# Designing a minibinder for the ULTRAPETALA 1 SAND domain

How can a small protein grip a surface that mixes exposed backbone, nonpolar side chains and charges? Polar groups need new partners when they lose their water, while nonpolar ones need close-fitting cover. That is the problem posed by this site on the SAND domain of Arabidopsis thaliana ULTRAPETALA 1.

Target sequence: EELQEMSGVNVGGDYVEVMCGCTSHRYGDAVARLRVFPTGDLEITCECTPGCDEDKLTPAAFEKHSGRETARKWKNNVWVIIGGEKVPLSKTVLLKYYN

Starting binder, 94 residues: NLFKRVFRAMLKKLKEAFKEIEEIVKKNPEATIYQFIRDKNGREVKEKTFSPKELKKAFKEIVEVLRKDPFVYIYLRVVDKDGRPLMGKLLHPQ

In silico complex, binder last:
Amino acid sequence: EELQEMSGVNVGGDYVEVMCGCTSHRYGDAVARLRVFPTGDLEITCECTPGCDEDKLTPAAFEKHSGRETARKWKNNVWVIIGGEKVPLSKTVLLKYYN
Amino acid sequence: NLFKRVFRAMLKKLKEAFKEIEEIVKKNPEATIYQFIRDKNGREVKEKTFSPKELKKAFKEIVEVLRKDPFVYIYLRVVDKDGRPLMGKLLHPQ
Repeated sequence: EELQEMSGVNVGGDYVEVMCGCTSHRYGDAVARLRVFPTGDLEITCECTPGCDEDKLTPAAFEKHSGRETARKWKNNVWVIIGGEKVPLSKTVLLKYYN
Repeated sequence: NLFKRVFRAMLKKLKEAFKEIEEIVKKNPEATIYQFIRDKNGREVKEKTFSPKELKKAFKEIVEVLRKDPFVYIYLRVVDKDGRPLMGKLLHPQ
């Protein structure tokens, strides 16, 4: 139900894929696709520019890739769009099974 | 009326983003601008890479997309001549 309110949701094989991003003061917004697996695992593929090679990033790695040099707060710094607003992952159901 | 309200909000965001891009390309005339537009379901509507001299044309093209459907996500990214990021902005409807 909450997934239906998220923008860019695509249901693939065994995962849900949703648009996500991370914002830095220096470079602005970085955007990506977040895959959430039934195991609770998360994978991110960066889409910031054509030819970006960063695939299967952890959320922490994506946070650092986006220009936030201390990648310790990814749950609060990586966001998805819900209802037209950037919502941090920590406030979504996407982390329900995350370890 | 919701259509018109979202269109106006998105147009305002687009104008602000393009003003920012104009300032950046003054200092970086060899910069490249990347854009994509996706619908609310994440499907690609448009993707384009363009130069600073094409800014007015690109702006008008995006406005035409918004006239057809303002419930889209627009990403704008500016890179310098070496591919280093200068700016990125995701515009989304509210």

Every structure here, like every gain, loss or neutral effect, is a computational estimate rather than a measurement. Each step makes replacements in the incumbent, the best binder so far, and is judged against it.

## Step 1: F36L/Y73N

Is F36L/Y73N a gain or a loss for binding? A predicted gain, and this variant becomes the incumbent.

In the binder's first strand, F36 rests on target V31, whereas L36 meets target E47. In the third strand, Y73 contacts target S7, M19 and I81; the smaller N73 keeps only M19, which binder L90 now also reaches. Removing bulky rings may let the surfaces settle together, though neither replacement can be credited alone.

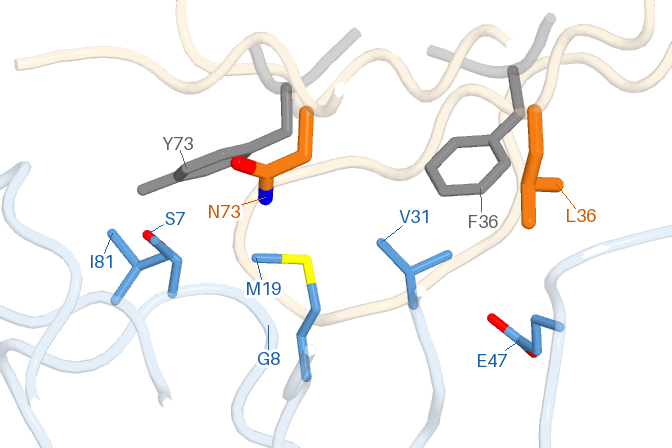
Y73N and F36L, old side chains in gray and new in orange, with target S7, M19, V31, E47 and I81 in blue. Each close-up shows one of several predicted models, with close polar atoms joined by dashes; the description keeps to bonds found in a majority of the models.

## Step 2: N41Y/Y75I

Does N41Y/Y75I improve or worsen binding? It is predicted to worsen it greatly.

Third-strand Y75 hydrogen-bonds to the backbone of target D29 and lies against D29, V31 and C48. Isoleucine, shorter and lacking a hydroxyl, retains only V31. Binder loop position 41 skims the target with either side chain, so losing Y75 is the likelier cause.

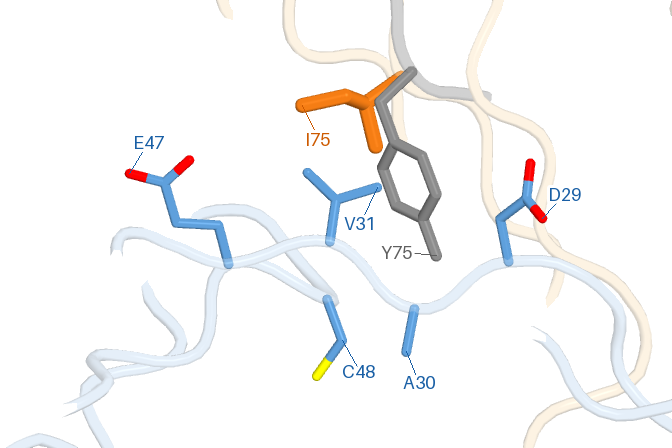
Y75I beside target D29, V31 and C48.

## Step 3: R38Y/G42T

Would R38Y/G42T bind more weakly than the incumbent, or more strongly? Far more weakly, the prediction suggests, and the binder cannot be placed reliably.

First-strand R38 forms a salt bridge with target E47, despite the like charge of target R33 nearby. Tyrosine cannot supply that charge, and threonine may strain the binder loop where G42 grazes target G8. Either could be responsible.

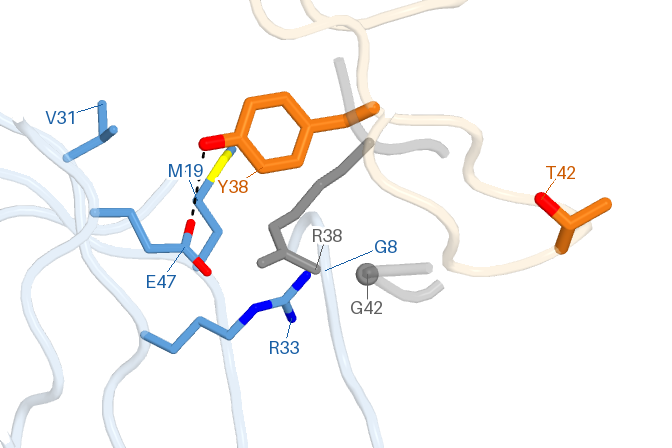
R38Y and G42T with target G8, R33 and E47.

## Step 4: K40Y/N41T

Is K40Y/N41T harmful or helpful to the complex? Harmful, as modelled.

Binder loop position 40 keeps its backbone hydrogen bond with target G8, and position 41 stays peripheral. Elsewhere, binder H92 loses its hydrogen bond to target G84 and binder R77 leaves target T49, while binder N73 gains a bond to target S7. The altered loop may shift the fit, but its own contacts do not explain the loss.

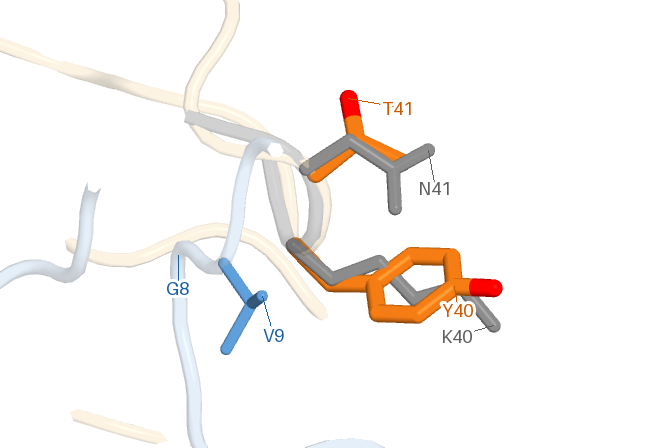
K40Y and N41T near target G8 and V9.

## Step 5: Y75L/G88S

Does Y75L/G88S bind more tightly than the incumbent does? No, it is expected to bind far less tightly, and no trustworthy arrangement emerges.

Leucine cannot reproduce the hydrogen bond from binder Y75 to target D29. Fourth-strand G88 pairs backbone to backbone with target Y27 and D29, where even serine might crowd the approach. The result echoes step 2, without separating the two replacements.

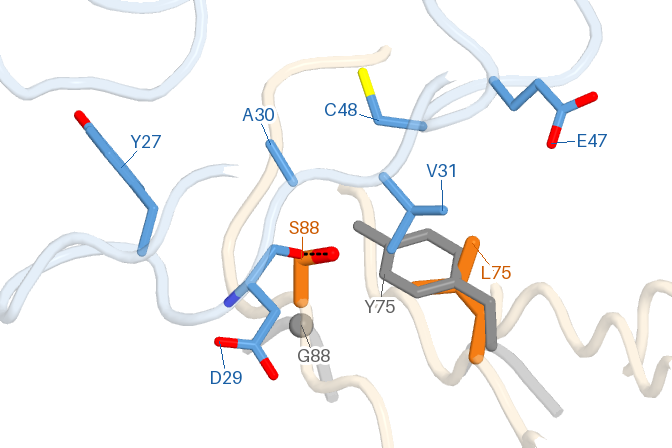
Y75L and G88S with target Y27, D29, V31 and C48.

## Step 6: Y34W/N73Y

In your view, is Y34W/N73Y a gain or a loss? A computed loss.

First-strand Y34 covers target C48, T49 and P50, and tryptophan extends that to target E47. The restored Y73 regains its hydrogen bond to target S7, but binder L90 parts from target I81. Larger rings may add local contact at the expense of the fit elsewhere.

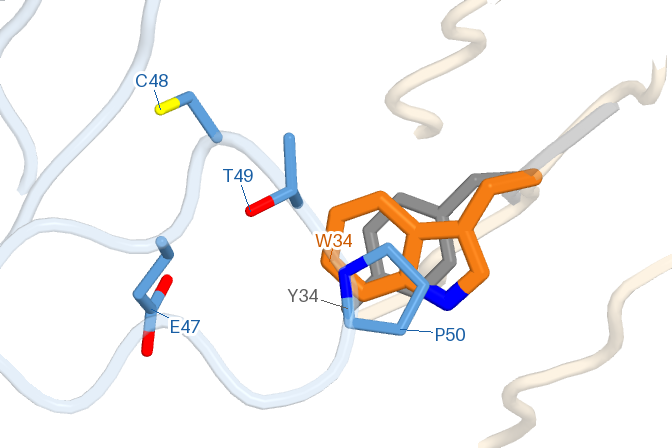
Y34W beside target E47, C48, T49 and P50.

## Step 7: E47K/F50Y

Can you tell whether E47K/F50Y improves or worsens binding? Neither; the prediction looks neutral, and the incumbent stays.

Both positions lie in the binder's second strand, and neither engages the target consistently before or after. That probably explains why even a charge reversal passes unnoticed. Binder T49 picks up target P50 without evident benefit.

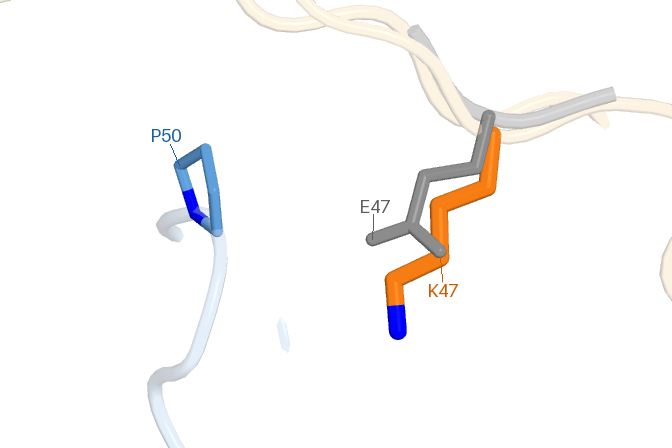
Binder replacement E47K with target P50.

## Step 8: E44L/H92F

Would E44L/H92F bind more weakly or more strongly? More strongly, by prediction, and both replacements are carried forward.

Binder loop residue H92 sits against target I81 and G84, hydrogen-bonding to the G84 backbone. Phenylalanine gives up that bond but keeps the packing and adds target K86. A nonpolar ring plausibly suits the isoleucine and the lysine's hydrocarbon stem. Binder N73 also bonds to target S7, and binder Q94 meets target G84. Loop position 44 has no lasting target contact, making H92F the likelier contributor.

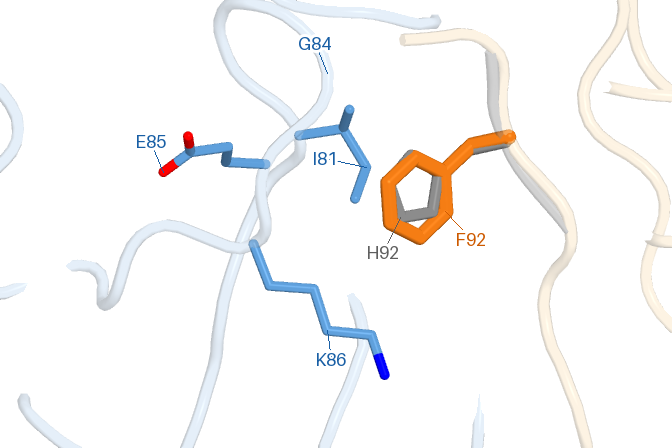
H92F with target I81, G84 and K86.

## Step 9: N41M/F92Q

Does N41M/F92Q harm or help the complex? It does large predicted harm.

Binder Q92 restores the hydrogen bond to target G84 but loses target K86, and the contacts that binder N73 and Q94 gain in step 8 disappear. Position 41 remains at the fringe. This suggests that nonpolar packing at binder position 92 is worth more than the hydrogen bond.

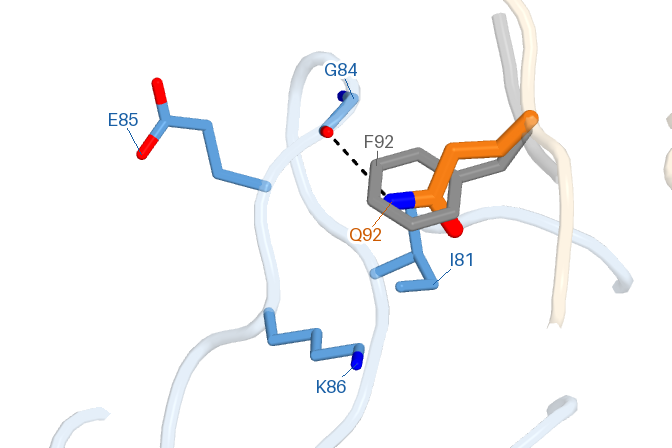
F92Q with target I81, G84 and K86.

## Step 10: R77N/F92K

Does R77N/F92K hold the target more tightly than the incumbent does? No, far less tightly in the prediction, which leaves the binder's placement uncertain.

Third-strand R77 reaches the backbone of target D29 and leans on target C48; asparagine is probably too short to do both. Lysine at binder position 92 exchanges the ring for a positive charge that could repel target K86. The blame cannot be divided.

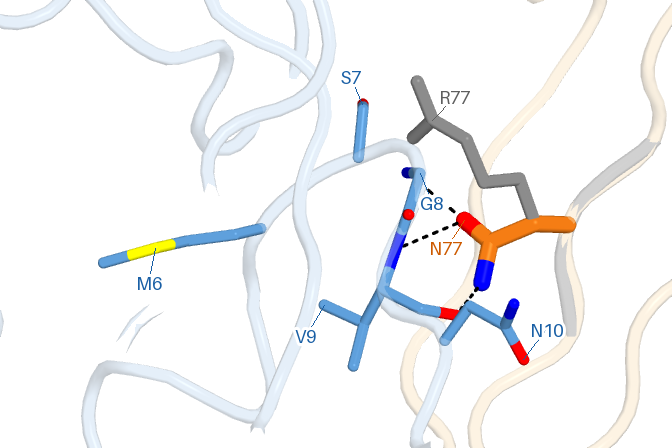
R77N, with the old binder superimposed on the new pose, near target M6, S7, G8, V9 and N10.

## Step 11: R43K/T49V

Is R43K/T49V a gain or a loss for binding? Seemingly a wash, as computed, so neither is kept.

In the binder's second strand, valine turns a glancing touch on target P50 into packing, while loop position 43 stays uninvolved. Binder R77 loses its bond to target D29, and binder Q94 leaves target G84. These changes may cancel, or may each matter little.

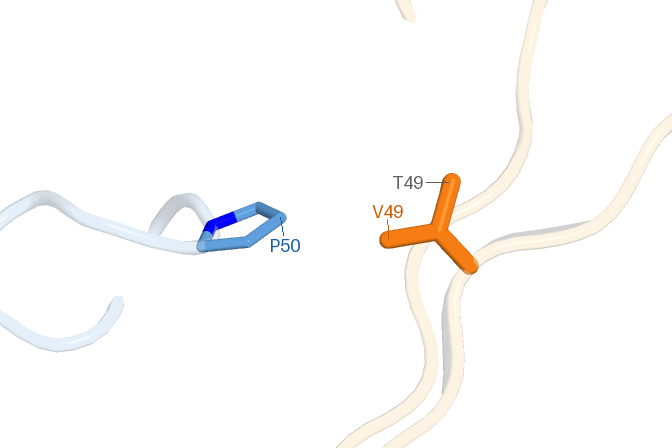
Binder replacement T49V beside target P50.

## Step 12: Y34N/D39Q

Does Y34N/D39Q improve or worsen binding? Neither, according to the prediction, and the incumbent stands.

Binder N34 keeps target P50 but surrenders C48 and T49, and first-strand position 39 still only brushes target G8. Binder R77 again loses its bond to target D29. Meanwhile, binder E47 gains contact with target P50 and a hydrogen bond to the target's G51 backbone, perhaps compensating. The Y34 ring appears less essential than its contacts suggest.

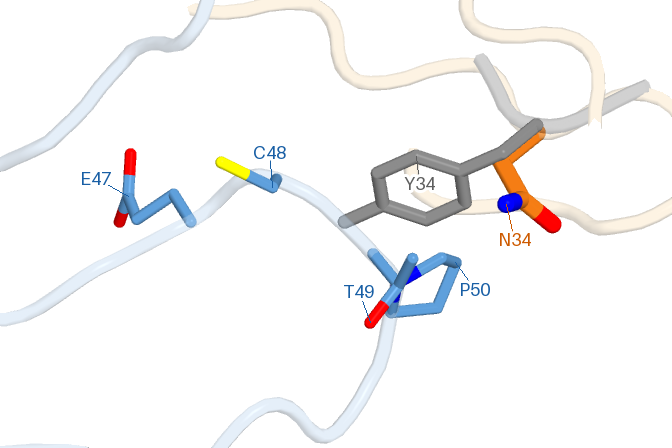
Y34N with target C48, T49 and P50.

## Step 13: N73Y/L90F

Would N73Y/L90F be a weaker binder than the incumbent, or a stronger one? Weaker, as modelled.

Fourth-strand L90 nestles among target M19, V31, W79 and I81. Phenylalanine keeps these partners and adds packing against target D29, while binder Y73 adds packing against target S7. The extra contact does not explain a loss, though crowding might. As in step 6, a variant restoring Y73 falls behind, but again it carries a second replacement.

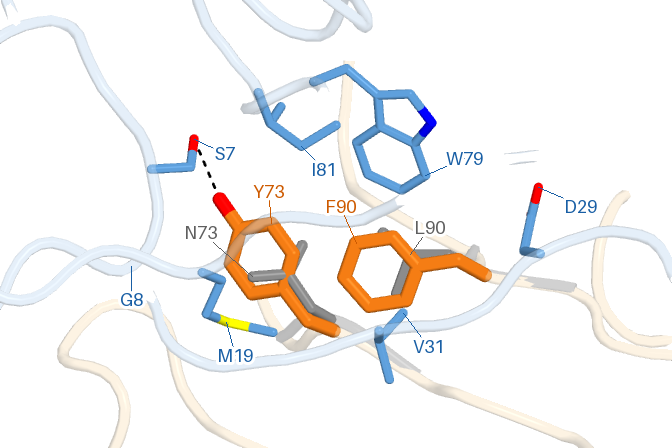
L90F and N73Y with target S7, M19, D29, V31, W79 and I81.

## Step 14: K40Q/P85W

Is K40Q/P85W harmful or helpful to the complex? Slightly helpful in the prediction, enough to make it the incumbent.

Both replacements are in binder loops. Q40 keeps the backbone bond with target G8, adds another with V9 and hydrogen-bonds to S7. P85 touches only target Y27, whereas the broad tryptophan ring also reaches A30, C48 and H65. Either the polar pairing or the wider cover could supply the small gain.

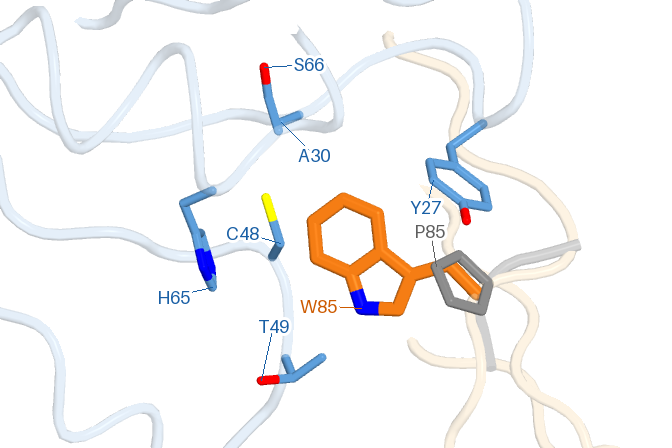
P85W with target Y27, A30, C48 and H65.

## Step 15: L55K/W85P

Does L55K/W85P bind more tightly than the incumbent does? No, it is predicted to bind about as tightly, and is not adopted.

Proline shrinks the binder's contact at position 85 back to target Y27, and binder R77 shifts its hydrogen bonding from target Y27 and D29 to C48. Position 55, in the binder's second helix, has no stable target contact. Tryptophan thus seems dispensable, hinting that Q40 contributes in step 14, though the differences are small.

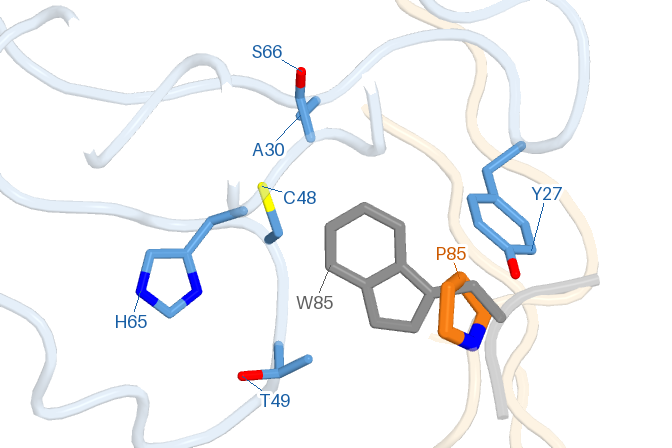
W85P with target Y27, A30, C48 and H65.

## Step 16: K46L/V79L

Would you call K46L/V79L a gain or a loss? Neither; computed binding is about level, and the incumbent remains.

The longer leucine at third-strand position 79 reaches target T49, which valine does not, while second-strand position 46 stays out of the interface. Binder R77 and Q94 gain hydrogen bonds to the backbones of target C48 and G84, respectively. The contacts do not show why these additions bring no benefit.

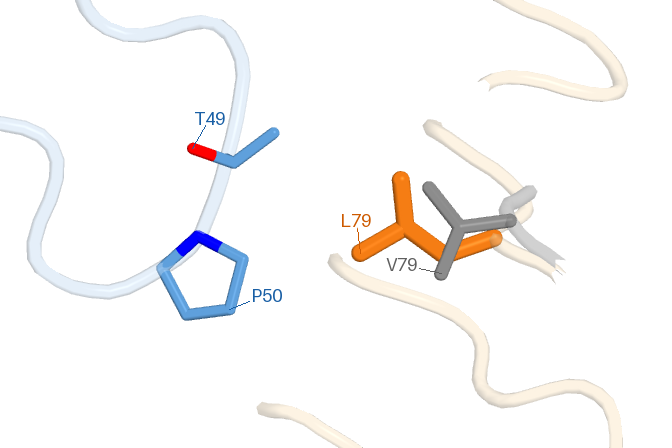
V79L beside target T49 and P50.

## The resulting design

The overall best is the step 14 design, carrying F36L/K40Q/E44L/Y73N/P85W/H92F. It is predicted to bind far better than the starting binder, with moderate confidence in the modelled interface.

Final sequence: NLFKRVFRAMLKKLKEAFKEIEEIVKKNPEATIYQLIRDQNGRLVKEKTFSPKELKKAFKEIVEVLRKDPFVNIYLRVVDKDGRWLMGKLLFPQ

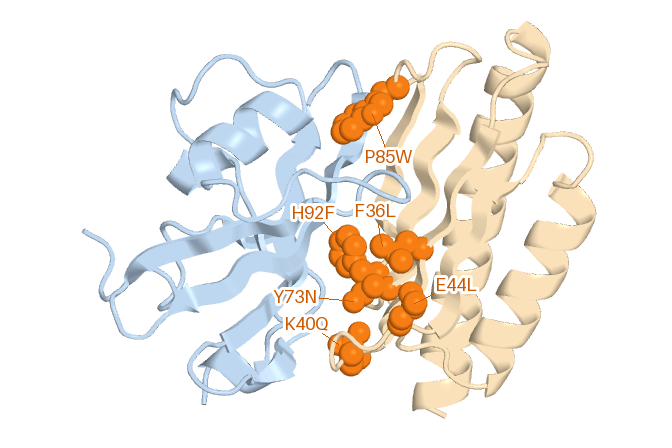
The whole final complex, with the target pale blue, the binder pale orange and side chains that differ from the start as orange spheres.

## What this target wants

The predictions favor a binder that satisfies the target's exposed backbone and covers the neighboring nonpolar surface. Because replacements come in pairs, each positional preference is an inference.

Around target Y27 and D29, the favored binder offers tyrosine at 75 for both ring and hydroxyl, glycine at 88 for close backbone pairing, and a long arginine at 77, whose exact hydrogen bonds can vary. Binder R38 supplies a positive charge for target E47. Leucine at 90 fits target M19, V31, W79 and I81, and phenylalanine at 92 continues that cover toward target K86. Smaller residues suit binder positions 36 and 73, and glutamine at 40 may help a little. Positions 34 and 85 appear able to do without large aromatic rings.

The predictions discourage aliphatic replacements for Y75, polar or charged ones for F92, removal of either interface arginine, and extra bulk at 73, 88 or 90. Added contacts alone are a poor guide to better predicted binding.